Side-chain replacements in a nanobody against a bacterial globin-sensor domain-containing protein

The target, a bacterial globin-sensor domain-containing protein, had this sequence: MSERQVVDTDTAQEFMSQILDVVDVERLAGIATELEAKSAWFQERLTSAALASMTSDGFEELLGRVFATRGKTRKTLLAMPFEDVRAWMADLLYGDDELPVRFQRFADHLDGVADNLRIDFASELLHFNDPERHWLWTRWMWDPKTKTGSVPLVTYAEYDLGGETAAEVYMKIGRAVAFVHEVGGAAGFQTISRSIFGTDVFLCCVYVVYAYTVLKMRMTQEFNKVMPGLTEFCRRLLGLHRKGPQVAAAPGA

The starting binder, a nanobody of 125 residues, had this one: QVQLVETGGGLVQPGGSLRLSCTASGFYVDQINMNWVRQAPGKGLEWLSGIIAIMESYYYADSVKGRFTISRDNAKNTLYLQMNSLQPDDTAVYFCAKDLNDTVLSFLRGDIDIWGQGTQVTVSS

Computed backbone of the complex, before any changes:
Amino acid sequence: MSERQVVDTDTAQEFMSQILDVVDVERLAGIATELEAKSAWFQERLTSAALASMTSDGFEELLGRVFATRGKTRKTLLAMPFEDVRAWMADLLYGDDELPVRFQRFADHLDGVADNLRIDFASELLHFNDPERHWLWTRWMWDPKTKTGSVPLVTYAEYDLGGETAAEVYMKIGRAVAFVHEVGGAAGFQTISRSIFGTDVFLCCVYVVYAYTVLKMRMTQEFNKVMPGLTEFCRRLLGLHRKGPQVAAAPGA
Amino acid sequence: QVQLVETGGGLVQPGGSLRLSCTASGFYVDQINMNWVRQAPGKGLEWLSGIIAIMESYYYADSVKGRFTISRDNAKNTLYLQMNSLQPDDTAVYFCAKDLNDTVLSFLRGDIDIWGQGTQVTVSS
Repeated sequence: MSERQVVDTDTAQEFMSQILDVVDVERLAGIATELEAKSAWFQERLTSAALASMTSDGFEELLGRVFATRGKTRKTLLAMPFEDVRAWMADLLYGDDELPVRFQRFADHLDGVADNLRIDFASELLHFNDPERHWLWTRWMWDPKTKTGSVPLVTYAEYDLGGETAAEVYMKIGRAVAFVHEVGGAAGFQTISRSIFGTDVFLCCVYVVYAYTVLKMRMTQEFNKVMPGLTEFCRRLLGLHRKGPQVAAAPGA
Repeated sequence: QVQLVETGGGLVQPGGSLRLSCTASGFYVDQINMNWVRQAPGKGLEWLSGIIAIMESYYYADSVKGRFTISRDNAKNTLYLQMNSLQPDDTAVYFCAKDLNDTVLSFLRGDIDIWGQGTQVTVSS
């Protein structure tokens, strides 16, 4: 194995300094705590037993907490035979095959869902159900279509995140995230949280800080009317603004 | 099959208003970044306005800010551009455009995937 560093720790440190210019670490730690609570909520509902007894209403509630399942994606998933989707989730989370095989099979089942949202959905289920063994991959971390995201912003350009399949890319992202997590002490973001959720928050903040830089360089418009502050932006990217099925109107009773 | 069809163009007097529509098929307008772009005669493409889907936020070029309003009707799968206070230099072919993705960075980079065929707007006396 090469001793070459995958993570550009100096760049990660510089991003952490920029993040702390805008927000204090206690607020970031609060976001990590929200992720812990979200994960606990997922783990409670996605045990093998809980999944086997899950109802379509329970599935709809789950989709309300998943970032990827907004708008038409939510409607598309709810229109699928629930018994099939439940079986696909059980295979993804608890199947006997190797992780990349289960990941690809899950994504391949989701006809009518955009390819990147299938990946996001699979990743969120895996990560929040078992954060110590599975990682998050969303488009703000790495978007193969546009070759953008926070992961390449803190890794060396030689580290190839590409792949021919979703499963191949998912496994490469996991290795990259593991390396990013390992440098958390040296880069200073371990102060957010020592858990993987601290790394999730850091990578989300890297994306937001970079987006603000790009906005300043390309747009002369007043940004405070259009973009939320760093904390709320991060919470939205992490799906923490979602509460589940919304109470659209008072019940008829 | 992915398709974008613009309507609502036409001839209007200076100071007038028009509402452009862009009906999408093959994808949903609420799941992807959407843009309005124009091309004046003999000029290059000028980005006017867009929506970042993931943030549900709207952006405008300085040249149209305060005069143009982007909106969408998700039930009709349609994007709109309300254009007020039109002037002769707003004369152009107006296109709606679908981005590659729904992310902030994809929007900021201008990663346009599919264009409509355009609708002509002419502002003259």

Let us look first at the site. The target offered a hydrophobic surface that included Y207, A211, L215, F233 and L237, along with polar and charged loop residues such as R70, R139 and D143. The nanobody met it with all three binding loops, CDR1, CDR2 and CDR3. Residues are numbered sequentially along each chain, without an antibody scheme.

Every structure and binding outcome here came from computational prediction, with no laboratory measurement. Each candidate was made from, and compared with, the best design so far, which I will call the parent.

1. With Y28K/S57T, the binder was predicted to bind the target far less strongly. In the parent, Y28 of CDR1 lay against target K72, while S57 of CDR2 only grazed target V226. The candidate could not be placed on the target with confidence. Putting a lysine beside another lysine may have traded useful packing for repulsion, but the replacements came together, so we cannot blame either alone. Neither was kept.

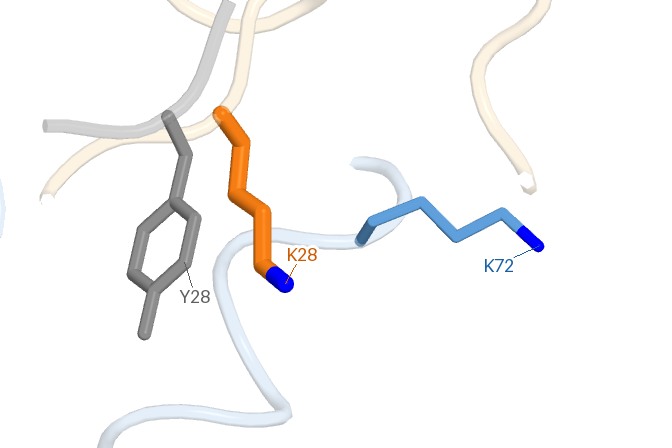
The Y28K replacement is shown with target K72, the old side chain in gray, the new one in orange and the target in blue. Only one of the repeated predictions is pictured each time, with dashes for its possible hydrogen bonds; the description keeps to bonds found in a majority of the models.

2. Adding L108Y was expected to make binding weaker. The parent's L108, in CDR3, rested on target A211, V214 and L215 and made a backbone hydrogen bond to target R218. No dependable complex emerged with tyrosine. This nonpolar stretch of helix probably suited the shape of leucine better than a larger, flat ring tipped with a hydroxyl. Leucine stayed.

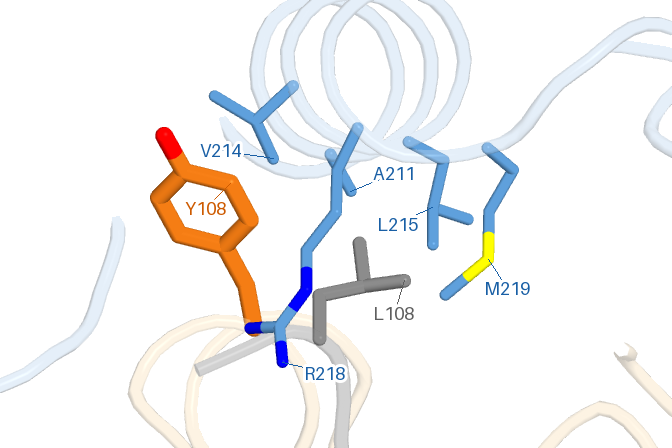
L108Y is shown with target A211, V214, L215, R218 and M219.

3. The Y58M candidate was compared with the parent, and its predicted binding was judged about equivalent. Y58 of CDR2 had only brushed target V226, and methionine found no lasting partner. Elsewhere, binder R109 exchanged its packing on target T148 for a backbone hydrogen bond to R218. Position 58 seemed to contribute little, and the parent was retained.

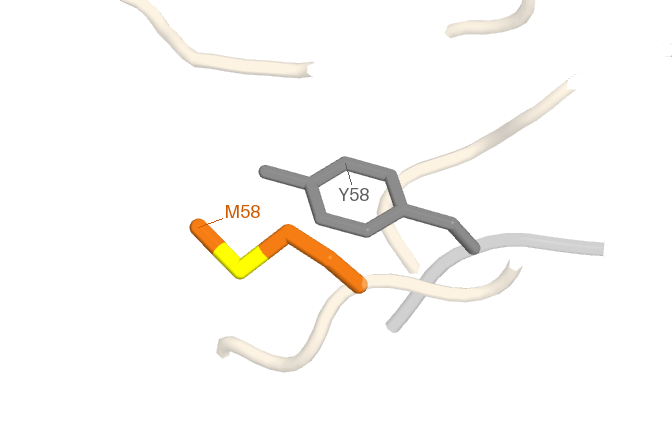
Y58M is shown with no target residue near enough to draw.

4. When the binder took on T103G, the computed result was a loss of binding. T103 of CDR3 had leaned against target R139, and the glycine candidate had no reliable placement. Glycine removes the side chain and frees the backbone, so both the packing and the shape of the loop may have suffered. Threonine was kept.

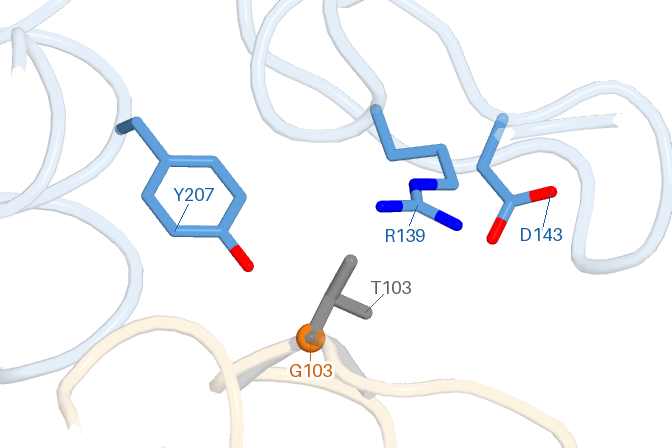
T103G is shown with target R139, D143 and Y207.

5. A53E/M55L, both in CDR2, appeared beneficial to predicted binding. A53 had made no consistent contact, whereas glutamate formed a salt bridge with target R70. At position 55, methionine had touched target P228 and F233; leucine touched F233 and R236 and preserved the backbone hydrogen bond to R236. Binder S57 also gained a hydrogen bond to that arginine, while binder Y59 lost contact with target V226. The new charge pair was a plausible source of the gain, although this comparison could not separate the two replacements. The candidate became the parent.

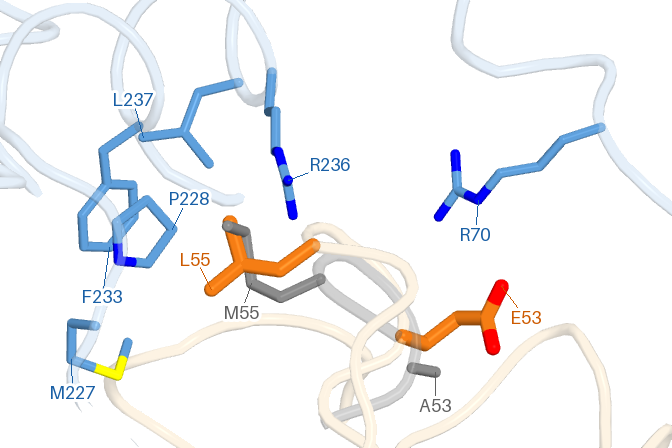
A53E/M55L is shown with target R70, P228, F233, R236 and their neighbors.

6. Edited by R109K, the binder was predicted to bind about as strongly as before. R109 of CDR3 had made only glancing contact with target T148 and R218, while lysine hydrogen-bonded to the backbone of target T146. Binder D62 and L105 picked up contacts with target E222 and T148, respectively, but binder E56 lost its hydrogen bond to target H241. With the positive charge conserved, these exchanges may simply have balanced. Arginine remained.

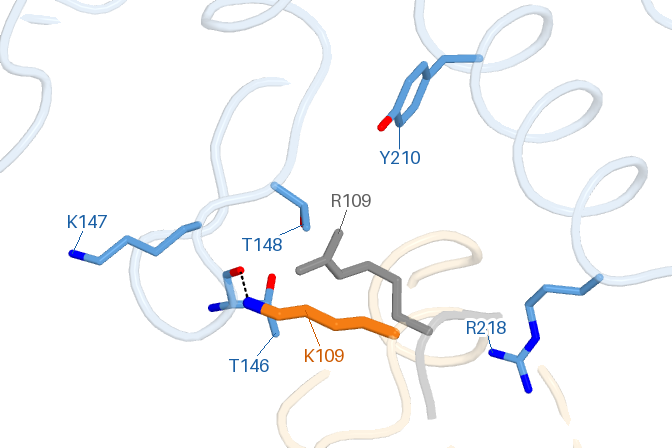
R109K is shown with target T146, K147, T148, Y210 and R218.

7. Adding T103H was expected to weaken binding greatly. Threonine again sat against target R139 in the parent, and histidine yielded no trustworthy arrangement of the two proteins. Recall that glycine had also done poorly here. I would infer that this position needed a side chain, but a compact one, with little room for a ring. The parent stood.

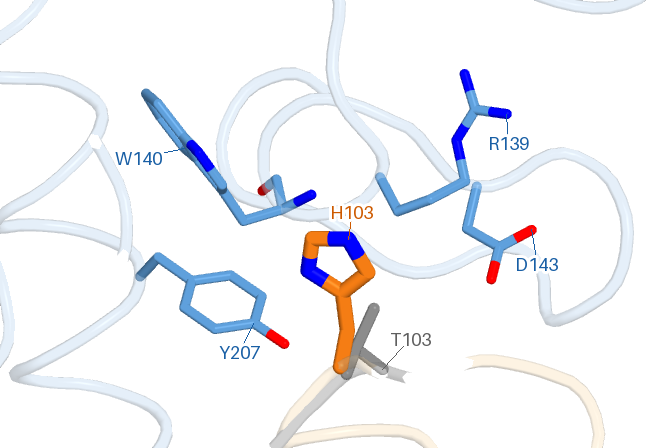
T103H is shown with target R139, W140, D143 and Y207.

8. The L108S candidate was set against the parent, and its modelled binding was judged far worse. Leucine had covered target A211, V214 and L215, and with serine the binder's position became uncertain. A short polar side chain would be expected to leave much of that hydrophobic patch bare. Together with the tyrosine result, this suggested a need for aliphatic bulk of about leucine's size. The replacement was dropped.

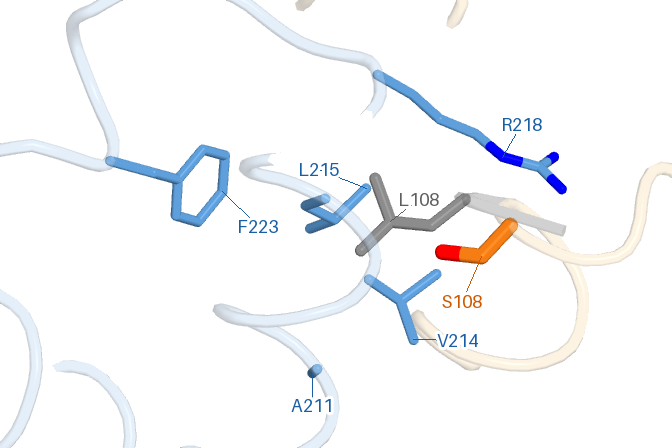
L108S is shown with target A211, V214, L215, R218 and F223.

9. When the binder took on L100F/S106F in CDR3, the result was a large predicted loss of binding. Both original residues lay near target T146, with L100 resting on it and S106 just reaching it. The candidate gave no credible bound structure to inspect. Two phenyl rings might have crowded this target loop, though either could have been responsible alone. Neither was carried forward.

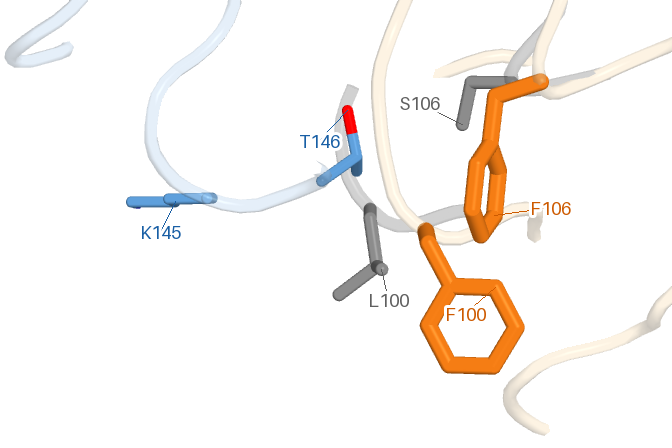
L100F/S106F is shown with target K145 and T146.

10. Q31I, in CDR1, appeared favorable for computed binding. Glutamine had hydrogen-bonded to target T73 and lain against target L117. Isoleucine gave up the hydrogen bond and kept the contact with L117. Why might that help? A hydrogen bond near the surface competes with water and can be worth little, whereas a branched hydrocarbon is a natural partner for leucine. This candidate became the parent, now carrying Q31I/A53E/M55L.

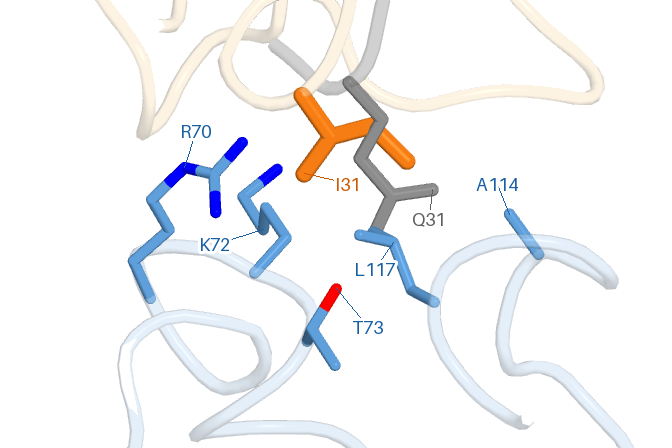
Q31I is shown with target R70, K72, T73, A114 and L117.

11. With T103Y, the binder was predicted to hold the target much less strongly. The parent's threonine still met target R139, while the tyrosine candidate could not be positioned reliably. Both rings tried here had now cost more than removing the side chain, which fitted the idea of a confined space best filled by a small residue. The parent was unchanged.

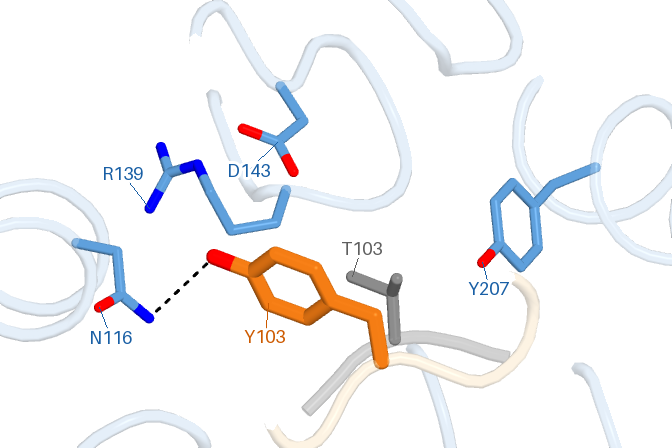
T103Y is shown with target N116, R139, D143 and Y207.

12. Adding N101S was expected to make binding tighter. N101 of CDR3 had touched target R139 and hydrogen-bonded to target D143, and serine kept only the hydrogen bond. Notice, though, what happened elsewhere in the binder: L100 gained packing against target K145, T103 against D143, and L55 against P228. The shorter side chain may have let the binder settle more closely while still satisfying the aspartate. This candidate became the parent.

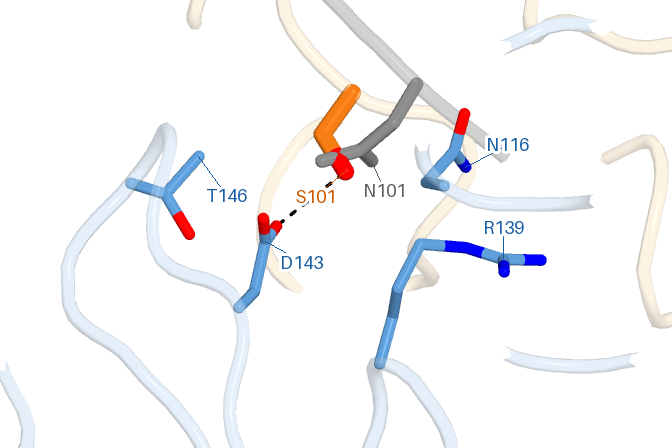
N101S is shown with target N116, R139, D143 and T146.

13. The E53A/R109L candidate was weighed against the parent, and its predicted binding was judged worse. Returning to alanine in CDR2 removed the salt bridge and most of the packing with target R70. In CDR3, leucine touched target V214 where arginine had touched T148. The binder also lost the hydrogen bond from S57 to target R236, and the contacts of L55 and L100 with target P228 and K145. This agreed with a useful role for E53, although position 53 was again changed alongside another. Both replacements were set aside.

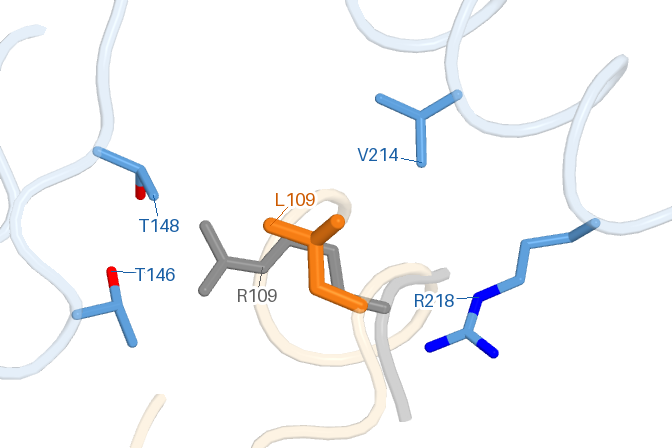
R109L is shown with target T146, T148, V214 and R218.

14. When the binder took on I54L, the modelled result was weaker binding. Both isoleucine and leucine at this CDR2 position nestled against target F67 and L237, so the contacts did not explain the difference. Perhaps branching next to the backbone gave isoleucine a better fit. Isoleucine was retained.

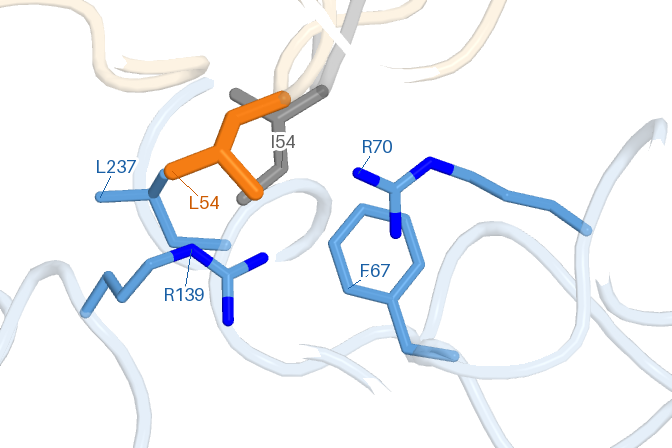
I54L is shown with target F67, R70, R139 and L237.

The best design overall was candidate 12, which carried Q31I/A53E/M55L/N101S. Its interface was modelled with confidence, and its predicted binding was far better than that of the starting nanobody.

Its sequence was: QVQLVETGGGLVQPGGSLRLSCTASGFYVDIINMNWVRQAPGKGLEWLSGIIEILESYYYADSVKGRFTISRDNAKNTLYLQMNSLQPDDTAVYFCAKDLSDTVLSFLRGDIDIWGQGTQVTVSS

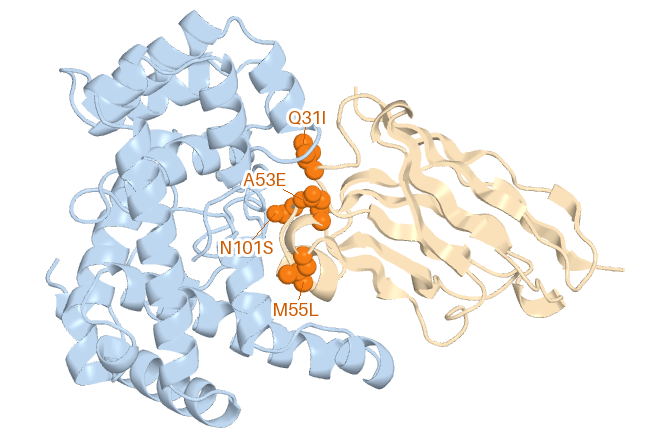
The whole final complex is shown with the target in pale blue, the binder in pale orange and the side chains that differ from the start as orange spheres.

So what did this target want from a binder? In CDR3, the predictions favored leucine at 108 against target A211 and L215. Beside it, binder V104 and L105, which were never varied, packed against target Y207 and made backbone hydrogen bonds to it. Facing target R139 and D143, compact polar residues were preferred: serine at 101 and threonine at 103. Between them, binder D102, also unvaried, formed salt bridges with target R70 and R139.

In CDR2, the favored combination was glutamate at 53 for target R70 and leucine at 55 for target F233 and R236, with isoleucine at 54 against target F67 and L237. In CDR1, it was isoleucine at 31 against target L117, with tyrosine retained at 28 beside target K72.

Positions 58 and 109 tolerated methionine and lysine, respectively, without gain. The predictions argued against glycine or rings at 103, serine or tyrosine at 108, and leucine at 54, as well as the pairs Y28K/S57T, L100F/S106F and E53A/R109L. Overall, they favored well-fitted aliphatic side chains on the target's hydrophobic patches, acidic partners for its R70, and small polar side chains beside its D143.